# A nanobody against a MerR-type helix-turn-helix protein

A methionine sits beside a patch of leucines on the helical face of this target, an HTH merR-type domain-containing protein from Actinomycetota. Arginines flank the patch on one side, and a helix rich in acids and glutamines runs along another. Every structure and binding effect described here was a prediction model's presumably reasonable guess, and none was measured.

Target sequence: MYDEPVYMISVAAKLAGMHPQTLRIYERKKLIDPKRTQGSTRLYSQRDVDRLKLIQMLTQGLGVNLAGVVKIFELQDEIEELQGLMEALQKQTAKLRGALDEELGKIQQSALVPMRRGELVLRKEKC

Starting nanobody: EVQLVESGGGVVQPGGSLRLSCVASRIIFPIFFMAWYRQTPGNQRDWLATIIGEEYLDYADSVKGRFTVSRDNAKNTVYLQMNSLRPEDTALYYCRDALRDYWGQGTLVTVSS

Backbone model:
């Protein structure tokens, strides 16, 4: 529904409050990617309309030119990629930490023979 | 991958107020482009407001003056303060990462006597 391409360019432009030519310019700049029918007619989804409104907020509200909007979207894609890599690292680190804590627990249980020398034996230290 | 969780919905009398929260989890960097939507049964989601960064805010005419968006980047949270609520504001309210298209599951707001 939200992603379903249902709007012709004239309707999408009206919903976004801009001229159809502006939509064509944004497509050429790769800022939107409408679907095409078998007859090559552009169709826009509600997602595309909301994207157009976001671009308008950046250009008209924040005064960013189109080259700047393209760069902002590129940088956000890079941020998302970095976030994915960091999440994967965090999961891997947590898994290794858990395995290490489990092994340390086994060693401490097997090594908890009372020792009278001044060495400190840390039982179940987690940190 | 980002997860968005809305909260703060409930039942309120006409003229009342509610504050909705949208918390982003599984994220290291703040979400820069956030928006609020609402949906009634059988209709598409209606845009309500967008916040870009800390200084740009825009609102739909139907809620301008009654609803306010704010953010707390330290908590990765965006808020929707809803005042002077009307029965027609009854809907399921969603937050959205407007650029990357992540959606929350929604929080229900009911305005009735």
């Amino acid at each position: 529904m939200y992603d379903e391409p249902v709007y012709m360019i004239s309707v999408a432009a009206k919903l976004a409050g801009m001229h159809p030519q502006t939509l064509r310019i944004y497509e050429r700049k790769k800022l939107i990617d409408p679907k095409r029918t078998q007859g090559s007619t552009r169709l826009y989804s509600q997602r595309d309309v909301d994207r157009l409104k976001l671009i308008q907020m950046l250009t008209q509200g924040l005064g960013v030119n189109l080259a700047g909007v393209v760069k902002i979207f590129e940088l956000q894609d890079e941020i998302e990629e970095l976030q994915g890599l960091m999440e994967a690292l965090q999961k891997q680190t947590a898994k290794l930490r858990g395995a290490l804590d489990e092994e340390l627990g086994k060693i401490q249980q097997s090594a908890l023979v009372p020792m009278r020398r001044g060495e400190l034996v840390l039982r179940k230290e987690k940190c | 991958e980002v997860q968005l969780v809305e909260s703060g919905g409930g039942v309120v009398q006409p003229g009342g107020s509610l504050r909705l929260s949208c918390v982003a989890s599984r994220i290291i960097f703040p979400i820069f482009f956030m928006a609020w939507y609402r949906q009634t049964p059988g209709n598409q989601r209606d845009w309500l407001a967008t916040i870009i960064g800390e200084e740009y805010l825009d609102y739909a005419d139907s809620v301008k003056g009654r609803f306010t968006v704010s953010r707390d980047n330290a908590k990765n949270t965006v808020y929707l303060q809803m005042n002077s609520l009307r029965p027609e504001d009854t809907a399921l309210y969603y937050c959205r990462d407007a650029l990357r298209d992540y959606w929350g599951q929604g929080t229900l707001v009911t305005v009735s006597s």

Numbering is sequential along each chain, with no antibody scheme applied. Mutations always refer to the nanobody. A script chose them, and each round was built on and compared with the template, the best design up to that point.

## The CDR loops and framework edge

Round 1 introduced L99->I/R100->S/Y102->S in CDR3. L99 had rested against target L54, F73 and Q76, with its backbone hydrogen-bonded to target R51, while R100 and Y102 had met target E80 and R100 also reached target Q83. Predicted affinity decreased sharply. The model could not place the binder reliably, possibly because the serines were too short to reach the acidic helix.

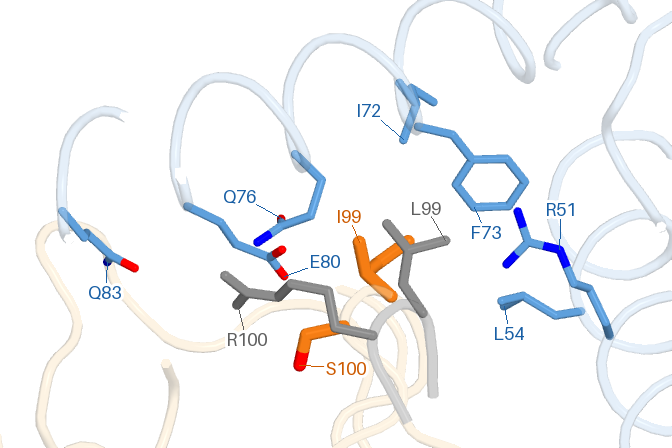
L99->I and R100->S near target R51, L54, F73, Q76, E80 and Q83, with old side chains in gray, new ones in orange and target residues in blue. Here and below, any dashes link polar atoms that lie close in one sampled model; only those that persist from model to model count as bonds in the text.

In round 2, F29->L/T50->Y/D58->E altered a CDR1 contact with target I79 and CDR2 contacts with target M57. The variant underperformed in silico. L29 stayed on target I79, but Y50 hydrogen-bonded to target D50 and E58 paired with target K53. Both left target M57, as did binder W47, and binder F33 lost target L58 and I72. The polar gains apparently did not repay the lost hydrophobic contact.

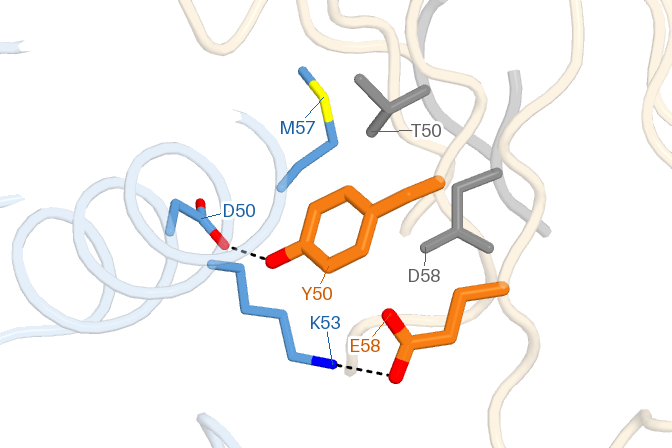
T50->Y and D58->E with target D50, K53 and M57.

Round 3 tested I52->L alone, at a CDR2 residue nestled against target L54, L58 and L62. This binder was less likely to bind, by the model. Leucine kept target L58 and L62 but exchanged L54 for M57, suggesting that side-chain branching mattered even at equal size.

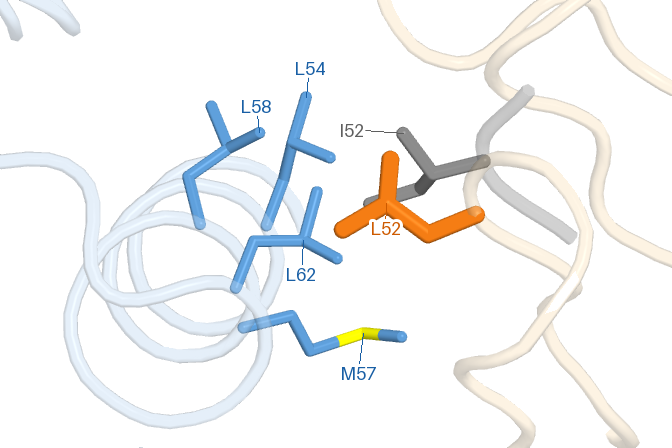
I52->L among target L54, M57, L58 and L62.

I28->V/Y56->L/R96->W followed in round 4. I28 had touched target M86, and Y56 had covered target M57, G61 and L62. R96 had hydrogen-bonded to target Y2 and formed a salt bridge with target D50, despite lying near target R47. The combination was predicted to be severely damaging, and no dependable complex emerged. A bulky tryptophan in that polar spot was a plausible cause, though it was not tested alone.

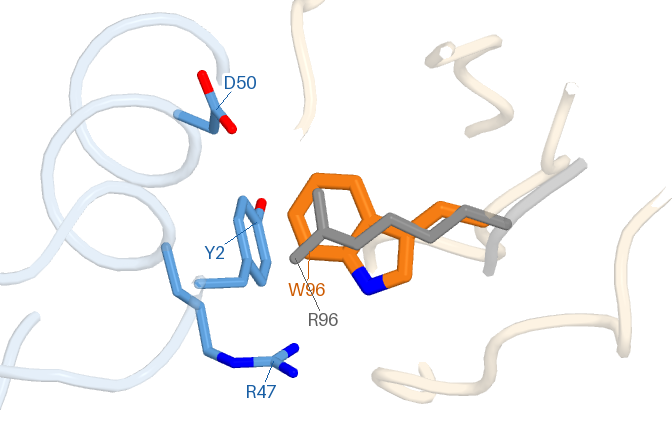
R96->W beside target Y2, R47 and D50.

## The charged side of CDR3 and the CDR1 loop

Round 5 made D101->E, lengthening the acid paired with target R47. It was predicted to be neutral and was not kept. Glutamate bridged to both target R47 and R51, but binder F33 lost target L54 and binder D58 lost target M57, which may have offset the gain.

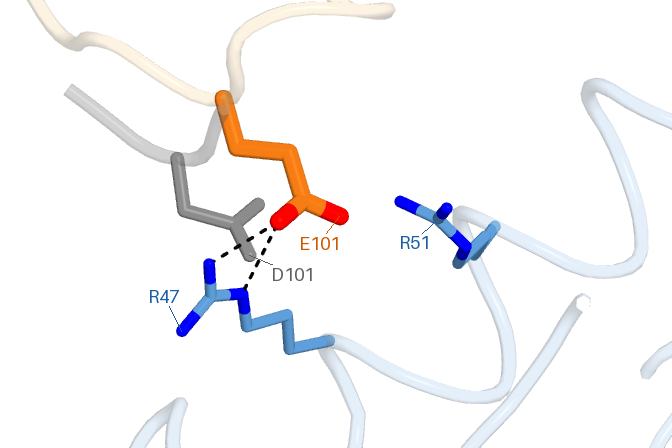
D101->E with target R47 and R51.

R100->D, in round 6, reversed the charge of a residue that lay against target E80 and hydrogen-bonded to target Q83. Predicted affinity decreased. The aspartate sat near target D77 and E80, and binder D101 now approached target D3. Repulsion and the lost hydrogen bond probably both contributed.

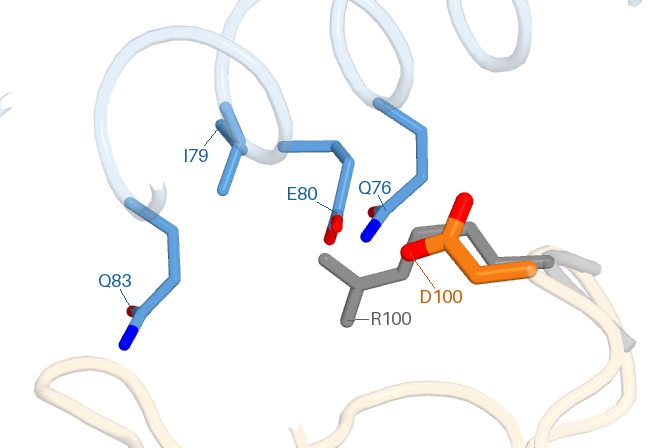
R100->D near target Q76, I79, E80 and Q83.

Round 7 tried I31->L at a CDR1 position with no consistent target contact. The variant was far less likely to bind, by the model, which found no trustworthy binding arrangement. Interface contacts did not explain this; I31 may have supported the loop's shape.

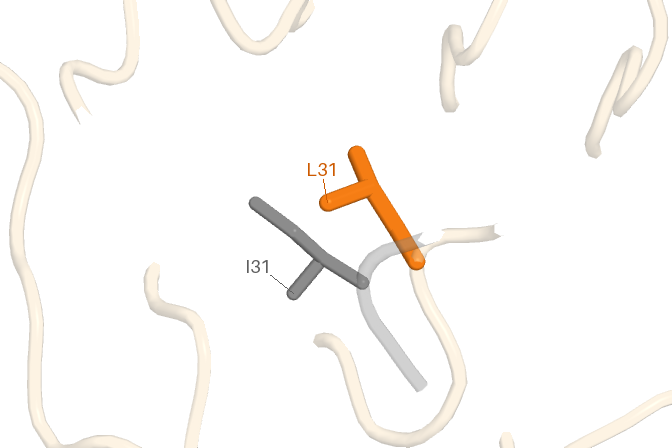
I31->L, with no target residue near enough to be drawn.

Round 8 combined F33->G/R96->A/Y102->E. F33 had lain among target L54, L58, I72 and Q76, R96 had engaged target Y2 and D50, and Y102 had hydrogen-bonded to target E80. The set was predicted to be highly deleterious. The binder's placement became uncertain, plausibly because it had lost a central ring and a salt bridge while gaining an acid near the acidic helix.

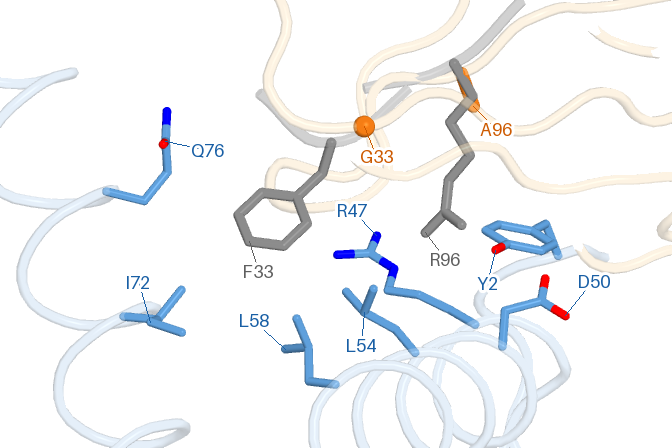
F33->G and R96->A with target Y2, R47, D50, L54, L58, I72 and Q76.

In round 9, D58->I/R100->E/D101->G replaced residues touching, respectively, target M57, target E80 and Q83, and target R47. The changes were predicted to be tolerated, with no gain, so the starting design remained the template. I58 met target M57, E100 sat near the target's acids, and G101 only grazed target R47. New backbone hydrogen bonds from binder R26 and I28 to target Q83 may have compensated. An acid at 100 could thus be accommodated in some company.

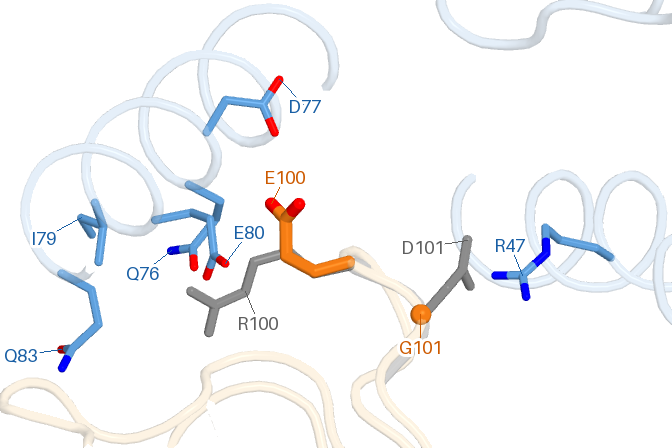
R100->E and D101->G near target R47, D77, E80 and Q83.

## The CDR3 tip between the helices

Round 10 made L99->N, replacing the leucine that touched target L54, F73 and Q76 and bonded through its backbone to target R51. The mutation was predicted to be beneficial and entered the template. Asparagine gave up target L54 but kept F73 and Q76 and hydrogen-bonded to R51. An amide may have suited this partly polar pocket, although the contacts did not clearly explain the gain.

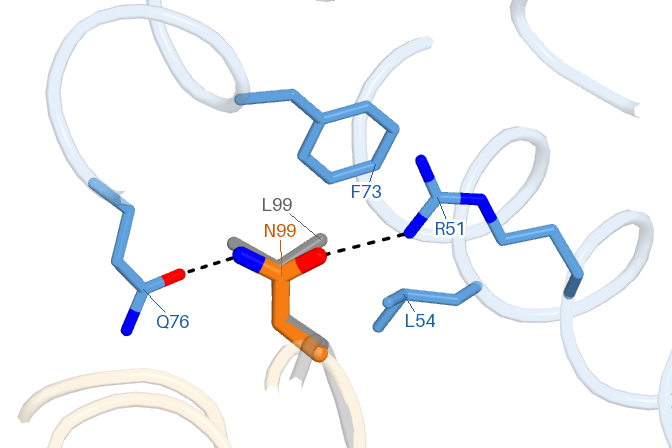
L99->N with target R51, L54, F73 and Q76.

Round 11 brought I27->L/I28->D/N99->F. I27 had brushed target Q83, I28 had rested on target M86, and N99 had held the contacts just described. The variant performed on a par with the template in silico and was set aside. L27 remained marginal and D28 largely withdrew from target M86, while F99 spread across target R51, F73, Q76 and D77. The pocket evidently had room for a ring, though gains and losses may have cancelled.

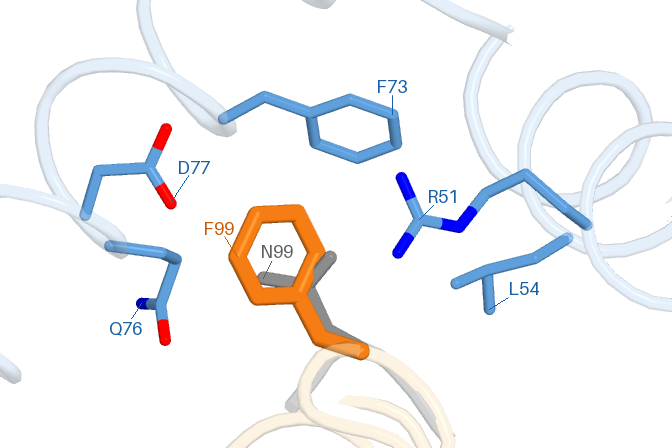
N99->F with target R51, L54, F73, Q76 and D77.

Round 12 repeated D101->E, now alongside N99, again at the salt bridge to target R47. This time it was predicted to be damaging. E101 held target R47 without reaching R51, and binder R100 gained a salt bridge to target D77 while losing close packing with E80. These shifts offered no clear cause, but the longer acid's effect seemed to depend on its neighbours.

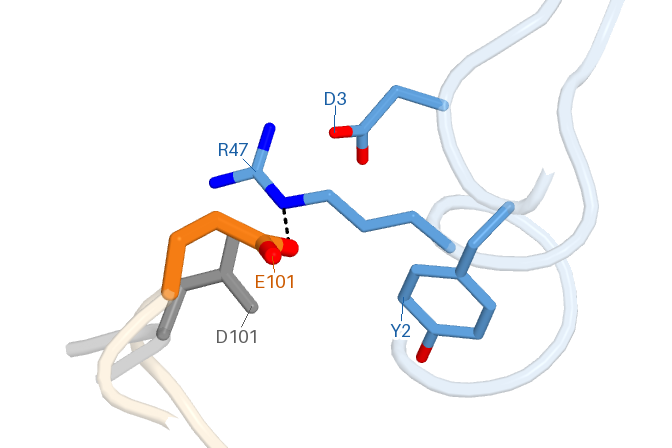
D101->E near target Y2, D3 and R47.

N99->I/R100->K/D101->E made up round 13. In the template, N99 had met target R51, F73 and Q76, R100 had paired with target E80, and D101 with target R47. Predicted affinity increased, and all three mutations were carried forward. I99 touched target L54, F73 and Q76, K100 bridged target D77 and E80, and E101 bridged target R47 and R51, although binder F33 lost target L54. A hydrophobic tip followed by well-matched charges probably fitted as a unit. No single mutation could be credited, and E101 alone had never helped.

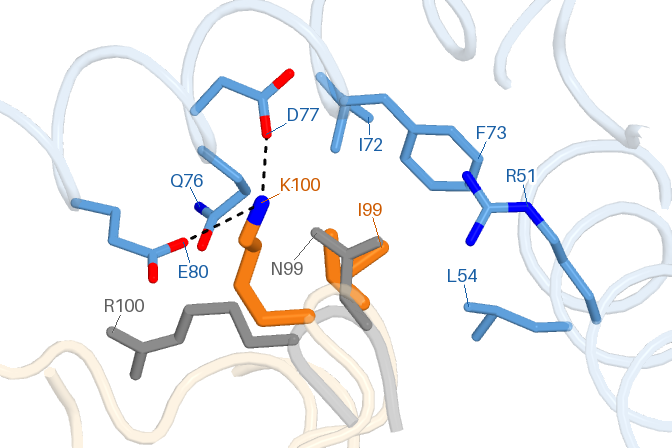
N99->I and R100->K with target R51, L54, F73, Q76, D77 and E80.

## The hydrophobic patch and its rim

Round 14 applied D58->L to a CDR2 residue that now only skimmed target M57. The variant underperformed the template in silico. Leucine did settle against the methionine, so the contacts left the decline unexplained; a hydrophobic contact there was not sufficient by itself.

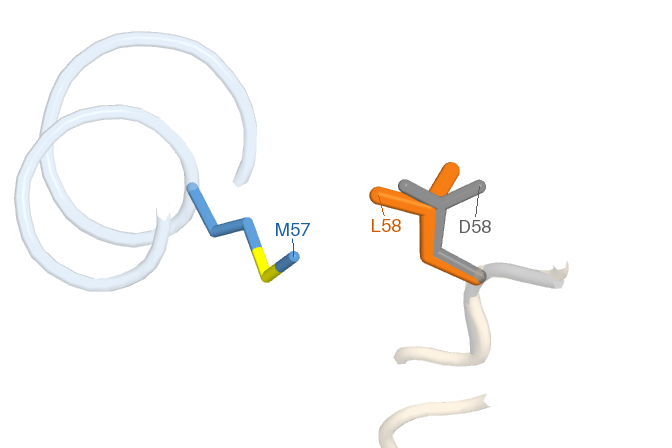
D58->L beside target M57.

In round 15, F33->W enlarged the ring lying against target L58, I72 and Q76. Predicted affinity decreased steeply. Tryptophan kept target L58 and I72 but lost Q76, and binder I99 parted from target L54. The indole probably fitted poorly and disturbed the packing around it.

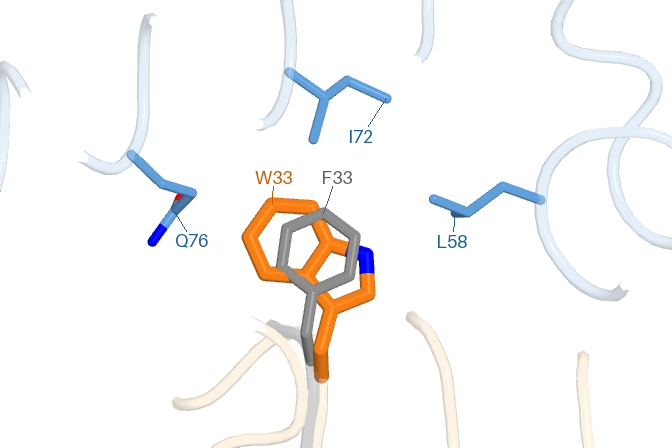
F33->W with target L58, I72 and Q76.

Round 16 trimmed side chains with I28->V/P30->A/I99->V. I28 had contacted target Q83 and M86, P30 target I79, and I99 target L54, F73 and Q76. The result was predicted to be neutral, and the template stood. V28 just reached target Q83 and A30 had no stable partner, while V99 lost target L54 but made a backbone hydrogen bond to target R51. These positions appeared to allow some loss of bulk.

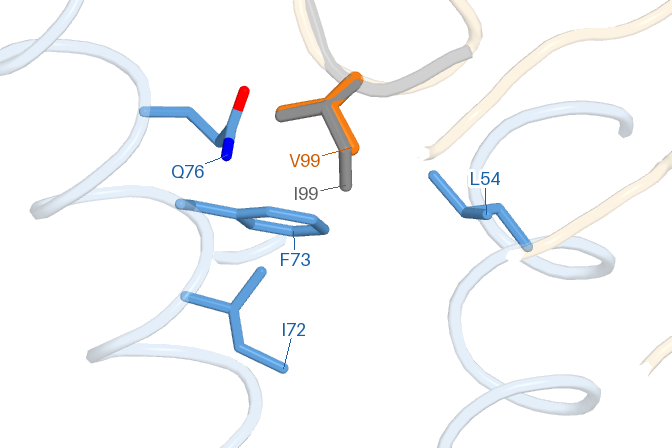
I99->V with target L54, I72, F73 and Q76.

Round 17 tested R26->L/F29->Y/T50->Q. R26 had touched target Q83 and formed a salt bridge with E87, F29 had lightly met target Q83, and T50 had lain on target M57. The binder became less likely to bind, by the model. L26 touched target E87 without a charge to offer, Y29 leaned on target Q83, and Q50 stayed on target M57. As with the tyrosine at 50 in round 2, binder W47 lost target M57, hinting that larger residues there crowded it.

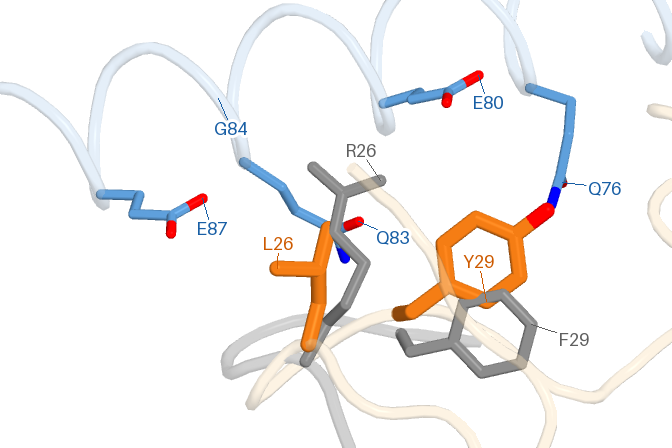
R26->L and F29->Y near target Q76, E80, Q83 and E87.

R26->A/F33->L/I52->M came in round 18, altering the salt bridge to target E87, the ring on target L58, I72 and Q76, and the isoleucine on target L58 and L62. The combination was predicted to be strongly deleterious. A26 touched only target Q83, L33 only target L54, and M52 moved onto target M57 and L62. Neither L33 nor M52 covered target L58, a likely cost, though blame could not be assigned to one mutation.

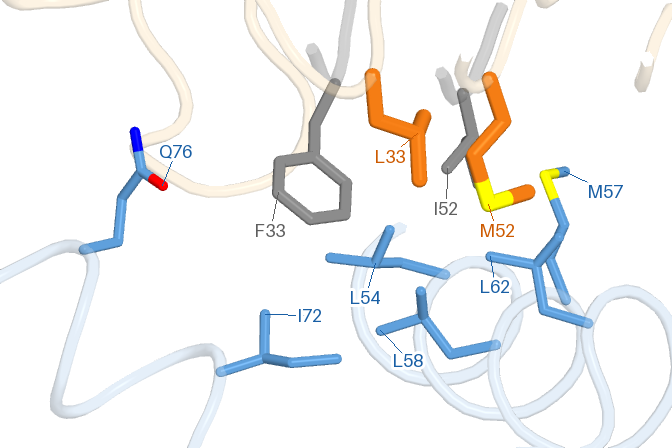
F33->L and I52->M with target L54, M57, L58, L62, I72 and Q76.

Round 19 made D58->W, at the aspartate in slight contact with target M57. It was predicted to be advantageous and was kept. Tryptophan lay across target M57 and L62, while binder Y56 released target M57 and G61. The broad ring probably helped by reaching target L62, which leucine and isoleucine at this position had not done.

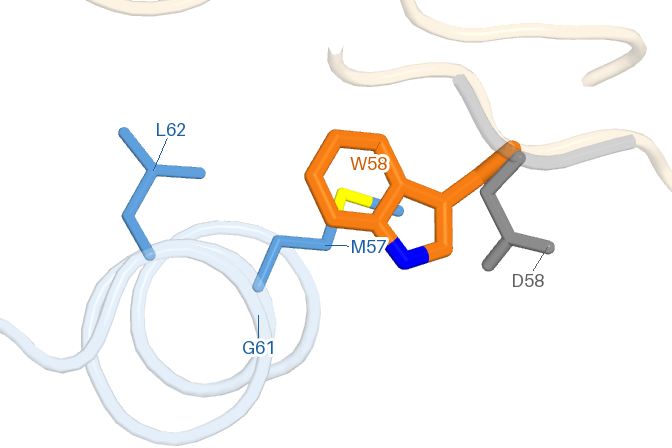
D58->W with target M57, G61 and L62.

## What the target wants

The best design came from round 19 and carried D58->W/L99->I/R100->K/D101->E. It far outperformed the starting nanobody in silico, with a confidently modelled interface.

Final nanobody: EVQLVESGGGVVQPGGSLRLSCVASRIIFPIFFMAWYRQTPGNQRDWLATIIGEEYLWYADSVKGRFTVSRDNAKNTVYLQMNSLRPEDTALYYCRDAIKEYWGQGTLVTVSS

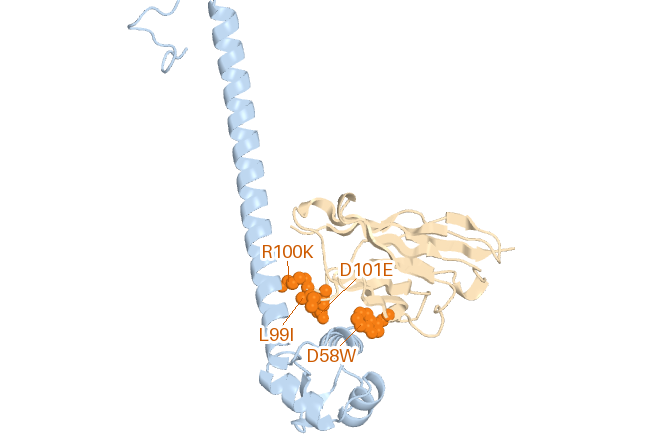
The final complex, with the target in pale blue, the binder in pale orange and side chains that differ from the start as orange spheres.

The predictions favored closely fitted hydrophobic cover of the leucine patch: binder F33 against target L58, I72 and Q76, binder I52 by target L62, and binder W58 across target M57 and L62, with binder W47 and a small residue at 50 also on the methionine. In CDR3 they favored I99, K100 and E101 together, with a base facing target D77 and E80 and an acid facing target R47 and R51. Position 99 accepted varied side chains, both polar and nonpolar.

The predictions argued against changing binder I31, F33 or I52, and against leucine at 58 or aspartate at 100 as lone mutations. Binder R96 by target Y2, Y102 by target E80 and R26 by target E87 looked worth retaining, though each was changed only in combinations. Throughout, an added salt bridge or hydrophobic contact did not guarantee a predicted gain, so each was best judged together with what its neighbours lost.